The starting design was a helical minibinder of 84 residues, set against the phage protein Gp138 N-terminal domain-containing protein from Lactobacillales.

Target sequence: MFFEEFKRNILQSINTCSLGRIVSINGNKASVQPLFMMKTSDGKLLKQTLINDVPITKHCIDDAIIGATVVYIAAQRSIANLNGSNFIDPAAHTLMSDNDAIILGVL

Starting binder sequence: SNALFTLILSLLALAKNNPKAQKSFMRYMDRLEKLFDKGEATEEGIAKEARRAAKEITKETGMPEILEVLPDKKIDRLVKKAFN

Folding the sequences together gives this model.
């Protein structure tokens, strides 16, 4: 029962969890370069855009240095709502801009 | 700290956008559950299963350079942190 709920919570991250490298740090936030490439509609591979002002969770702050590899959640929930429909997600995702993210761990 | 959580999410992230690799991740989660159910979720037991999972997931993705992000040494370090 406990492990089943834990497993379900991990799986909810399947589409938002990713890997990146810290390229700069300002206070408790970092700029993160995603490690996975983005595929364009014509099939070319491009680096994803740098994600700025990514909050570093408290348990990671001592390990978060420039050059470190991190696991982050790229919060696409608000953005994922744009696919062909007009809708509003009014409150819950104040962390959400184009590619809001949160660093959850340092490798 | 949350080193075990970091390890599990890192393995999930390795499987990103690859359905076969995601199935390998799901099998890893099942094996991890069995480890906990049997009281065998020791430092070595968890490290062994994570090292296996990283190799299986990477094989399914066909991107061997991804193992450079999570080599055995890094896995062992994260597991050691989780047990401290």
């Amino acid at each position: 029962m406990f492990f089943e709920e834990f497993k379900r919570n991990i799986l909810q991250s399947i589409n938002t969890c990713s890997l990146g490298r810290i390229v700069s740090i300002n206070g408790n936030k970092a700029s993160v370069q995603p490690l996975f490439m983005m595929k364009t509609s014509d099939g070319k591979l491009l680096k994803q855009t740098l994600i700025n002002d990514v909050p570093i969770t408290k348990h990671c702050i001592d390990d978060a240095i420039i050059g470190a590899t991190v696991v982050y959640i790229a919060a696409q929930r608000s953005i994922a709502n744009l696919n062909g429909s007009n809708f509003i997600d009014p409150a819950a995702h104040t962390l959400m801009s184009d590619n809001d993210a949160i660093i959850l761990g340092v490798l | 700290s949350n080193a075990l959580f970091t390890l599990i999410l890192s393995l999930l992230a390795l499987a990103k956008n690859n359905p076969k690799a995601q199935k390998s991740f799901m099998r890893y989660m099942d094996r991890l559950e069995k480890l906990f159910d049997k009281g065998e979720a020791t430092e070595e037991g968890i490290a062994k299963e994570a090292r296996r999972a990283a190799k299986e997931i990477t094989k399914e993705t066909g991107m061997p350079e991804i193992l450079e992000v999570l080599p055995d040494k890094k896995i062992d370090r994260l597991v050691k942190k989780a047990f401290n």

The binder's first helix laid F5, I8, L9 and L12 along a hydrophobic surface formed by target F6, I10, I14 and neighbouring strands, while binder K16 hydrogen-bonded to the backbone of a target loop. Its second helix covered target F3 and L11 and formed salt bridges with target K7. All structures and binding outcomes described here were computed, and none was checked by experiment. Each candidate was built on the running best, initially this design, and compared with it.

The paired substitutions F5K and F36L were predicted to bind far worse. Binder F5 had rested on target I10 and binder F36 on target F3, but the candidate could not be placed reliably. A charge introduced among hydrophobic groups was a plausible cause, although the substitutions were not separated.

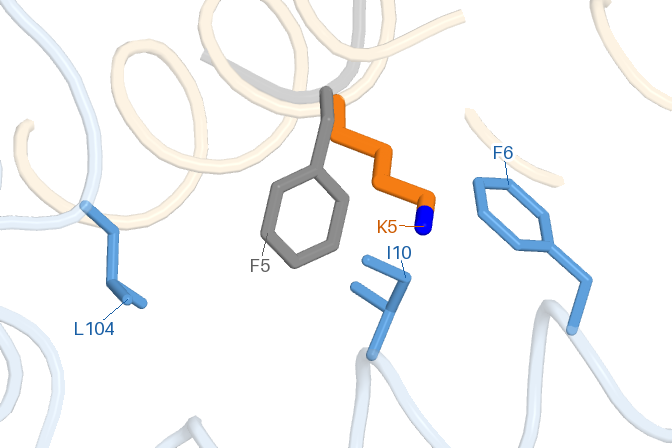
F5K, overlaid on the earlier pose, near target F6, I10 and L104, with the old side chain gray, the new one orange and target residues blue. Dashes in these pictures mark polar contacts in a single prediction; the text goes by what most predictions agree on, which may be fewer bonds.

S10Y, in the first helix, ranked lower. The serine had sat against target L107, and with tyrosine no dependable binding arrangement emerged. The ring may have been too large for the space.

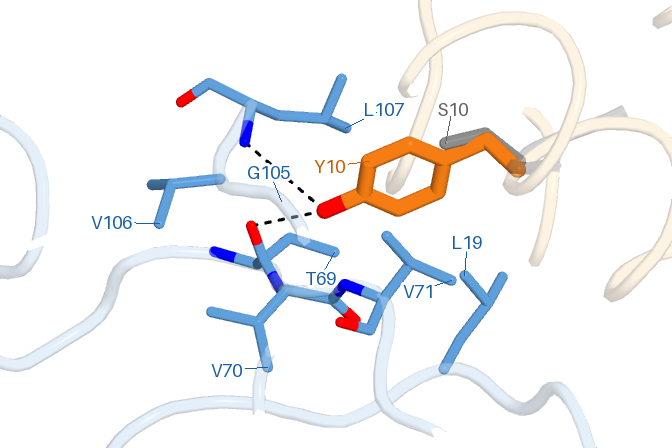
S10Y beside target L19, V71 and L107.

F5I was predicted to be harmless, but brought no gain and was not kept. Isoleucine gave up the contact with target I10 and only grazed target F6. The position thus seemed to tolerate a smaller hydrophobic group.

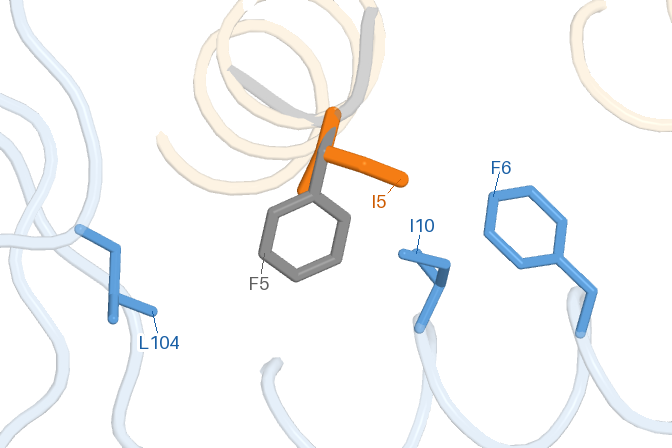
F5I with target F6, I10 and L104.

With L14F, also in the first helix, the modelled interface improved. Leucine had scarcely reached target L19 and F36, whereas phenylalanine lay against both and against target L35. The broad ring probably filled a hydrophobic gap. Nearby, the hydrogen bond from binder K16 moved from the backbone of target N15 to that of C17. This candidate became the running best.

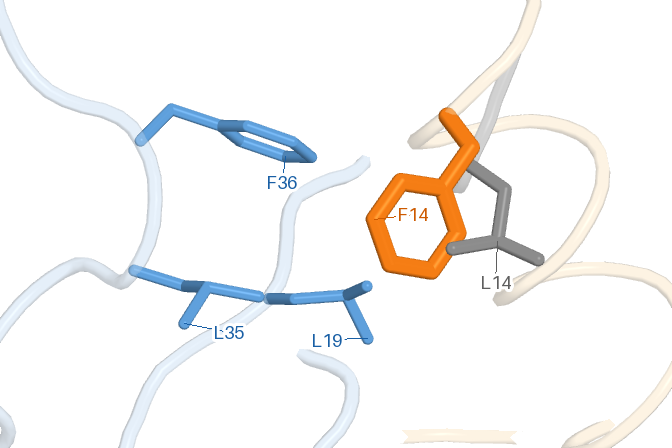
L14F with target L19, L35 and F36.

The predicted effect of E33I, in the second helix, was negative. Isoleucine still touched target F3 and K7, but the salt bridge to K7 was gone, and binder L4 and L32 lost contacts as well. The ion pair appeared to be worth more than relief from the nearby negative charge of target E4, and the glutamate stayed.

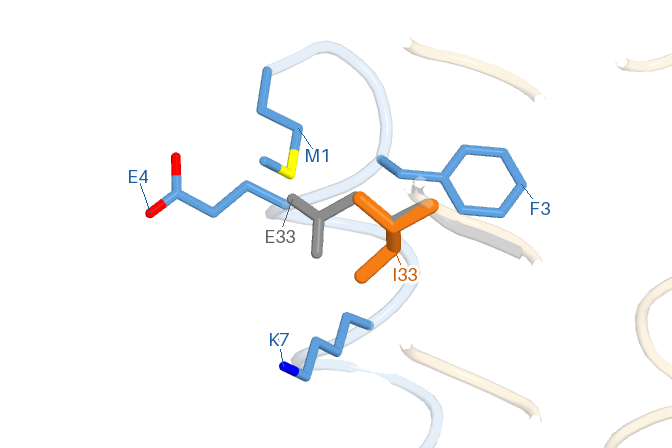
E33I near target F3, E4 and K7.

S10A was predicted to bind better and was carried forward. Alanine met target L107 as serine had, and binder L70 came into contact with the same residue. Taken with the tyrosine result, this suggested a site suited to a small nonpolar group, perhaps helped by alanine's preference for helices.

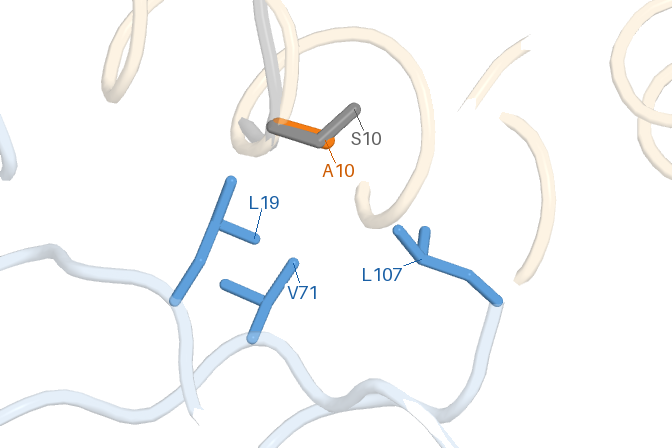
S10A beside target L19, V71 and L107.

L12P made the modelled interface deteriorate sharply. Leucine had bridged target I10, I14 and C17, and the proline candidate had no trustworthy position on the target. Proline lacks the amide hydrogen a helix uses, so it probably distorted the first helix besides removing that packing.

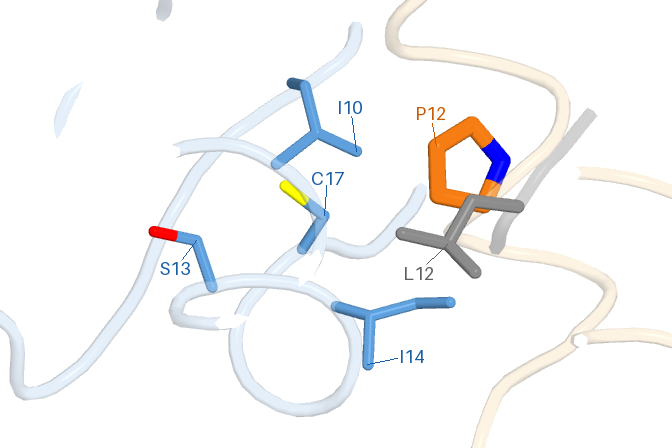
L12P with target I10, S13, I14 and C17.

N84H, at the binder's C-terminus, left the ranking essentially unchanged and was set aside. Neither side chain made lasting contact with the target.

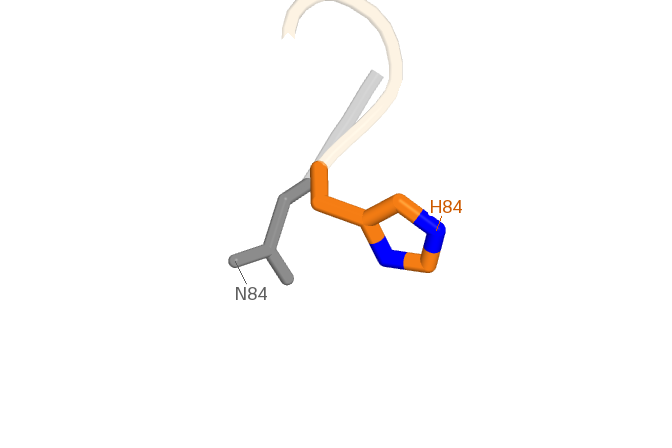
N84H, with no target residue near enough to be drawn.

Q22M, in the second helix, ranked higher and joined the running best. Glutamine had no consistent partner by this stage, while methionine settled against target I14. A flexible nonpolar chain likely suited that isoleucine better than an amide did. Binder E33 also no longer lay close to the like charge of target E4.

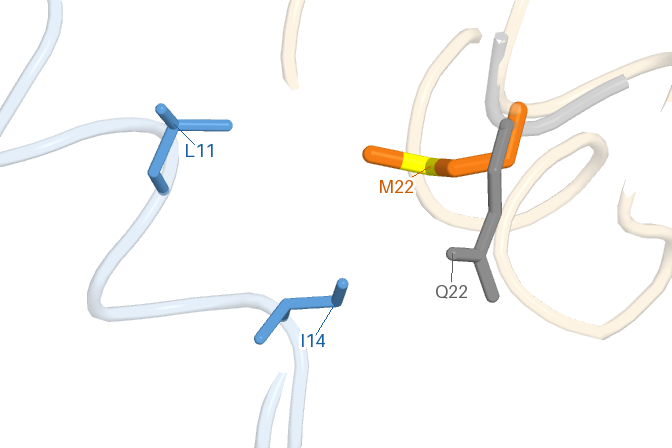
Q22M near target L11 and I14.

F5Y was predicted to bind about equally well. In the running best, the phenylalanine now touched target F6, N9 and I10, and tyrosine did the same. The hydroxyl added no evident interaction, so phenylalanine was retained.

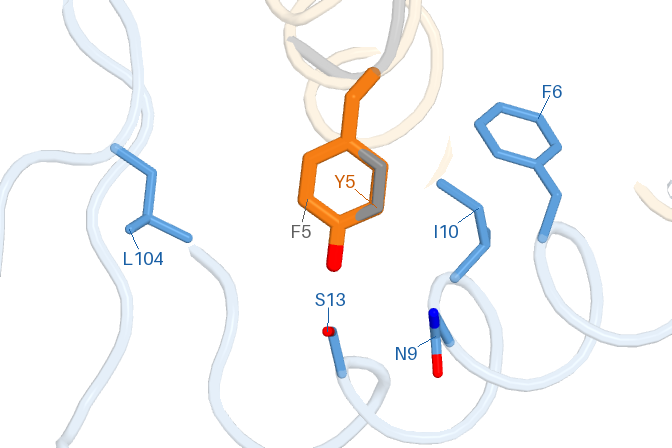
F5Y with target F6, N9 and I10.

The predicted effect of T6I, in the first helix, was neutral. Isoleucine kept threonine's contacts with target V71 and G105 and extended to L104 on the same strand surface. The contacts did not explain why the added packing brought no benefit, and the substitution was not adopted.

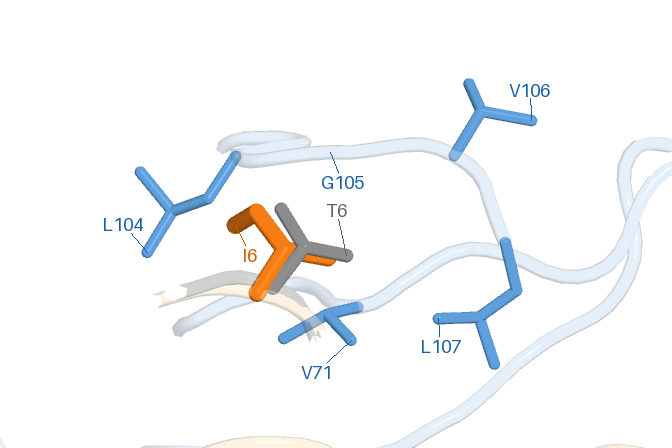
T6I against target V71, L104 and G105.

K16Y together with L32F ranked far lower. Lysine had hydrogen-bonded to the backbone of target I14 and C17, whereas tyrosine merely leaned on target I14 and N15. In the second helix, the new phenylalanine kept leucine's contact with target F3 and added target F6. The lost hydrogen bonds were a likely cost, but crowding by the larger residue at position 32 could not be excluded.

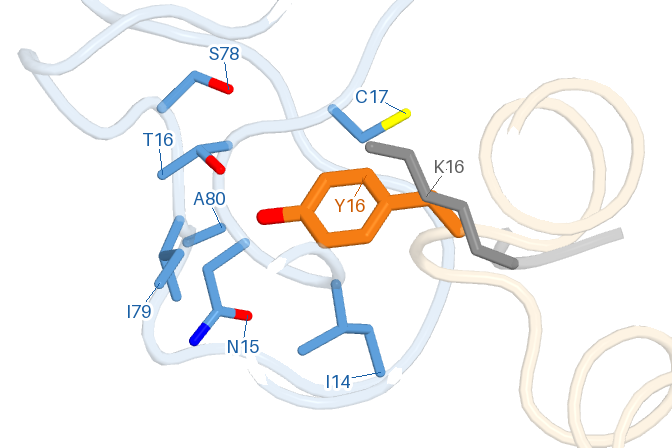
K16Y near target I14, N15, T16 and C17.

M26V was predicted to be harmful. Methionine had reached from the second helix to target L11, and valine found no stable contact. The branched side chain was presumably too short to span the distance.

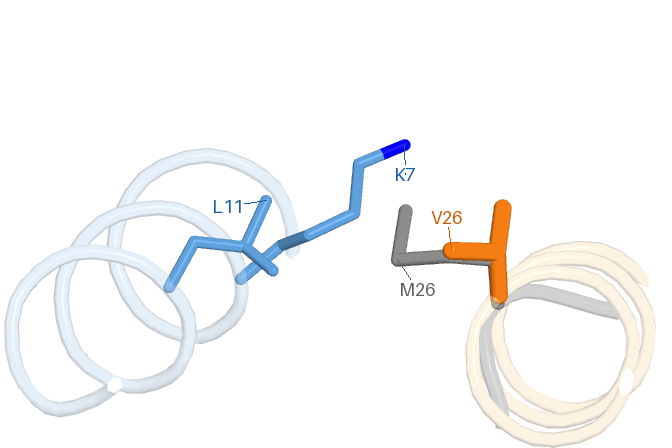
M26V with target K7 and L11.

When F25L and F36V were combined, the modelled interface deteriorated. Binder F25 had covered target I10, and binder F36 had covered target M1 and F3, but neither smaller replacement stayed in touch with the target. The hydrogen bond from binder N2 to target H59 also disappeared. Reduced hydrophobic bulk on the second helix probably mattered, though each substitution's share was unknown.

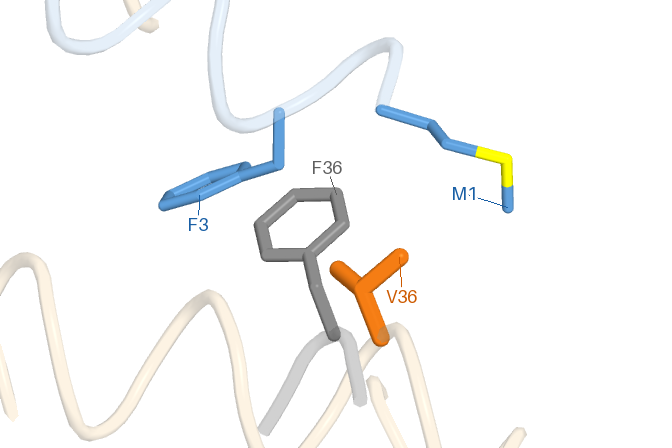
Binder F36V near target M1 and F3.

K16M was predicted to bind much worse. Methionine lay against target I14, N15 and C17, yet could not donate lysine's hydrogen bonds to the target backbone, and binder L12 lost its contact with target I10. Because methionine roughly preserves lysine's shape, this single substitution pointed to the charged amino group as the important feature, in keeping with the candidate that carried K16Y.

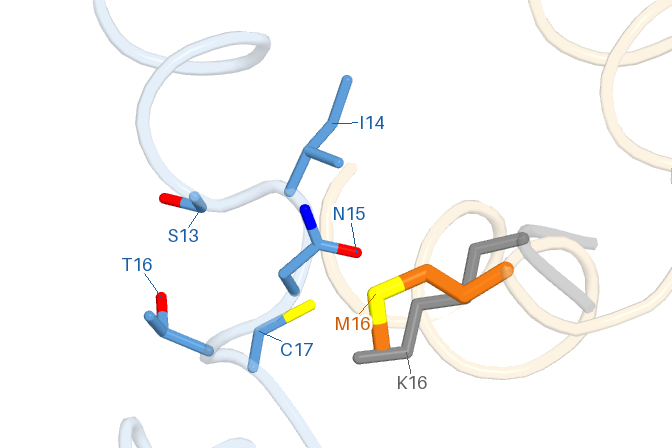
K16M beside target I14, N15 and C17.

The combination of I8T and I66V was predicted to be helpful, and both were kept. Threonine in the first helix touched target F6 and I10 just as isoleucine had, while position 66, in the fourth helix, had no persistent target contact before or after. Elsewhere, binder F14 gained contact with target L35 and binder M29 with target F6, and binder F36 exchanged target M1 for F2. A small adjustment of the whole interface may have been responsible, but neither substitution could be credited alone.

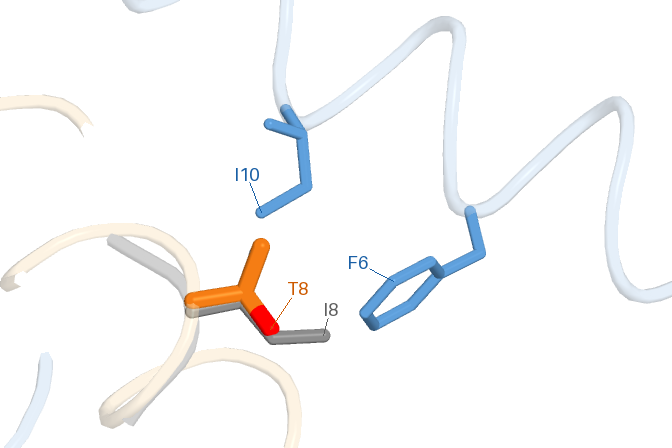
I8T with target F6 and I10.

That candidate was the best overall. It carried I8T, S10A, L14F, Q22M and I66V, had a confidently modelled interface, and was predicted to bind far better than the starting design.

Final binder sequence: SNALFTLTLALLAFAKNNPKAMKSFMRYMDRLEKLFDKGEATEEGIAKEARRAAKEITKETGMPEVLEVLPDKKIDRLVKKAFN

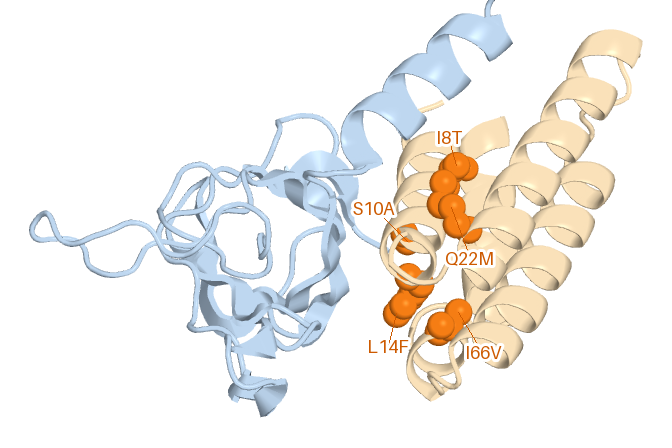
The final complex, with the target pale blue, the binder pale orange and side chains that differ from the start as orange spheres.

For this target, the predictions favored broad hydrophobic coverage from the binder's first and second helices, with side chains sized to each site. On the first helix, that meant a small alanine at position 10 against target L107, leucine at 12 across target I10, I14 and C17, and an aromatic ring at 14 against target L19, L35 and F36. Binder position 5 accepted phenylalanine, tyrosine or isoleucine, and position 6 threonine or isoleucine. On the second helix, they favored long methionines at 22 and 26 to reach target I14 and L11, along with the phenylalanines at 25 and 36, judged as a pair.

The favored polar groups were binder K16, donating hydrogen bonds to the target backbone, and binder E33, paired with target K7. The changes to avoid, by these predictions, were hydrophobic replacements for either of those residues, a bulky ring at position 10, proline within the first helix, shortened hydrophobic side chains on the second and, less certainly, a charge at position 5.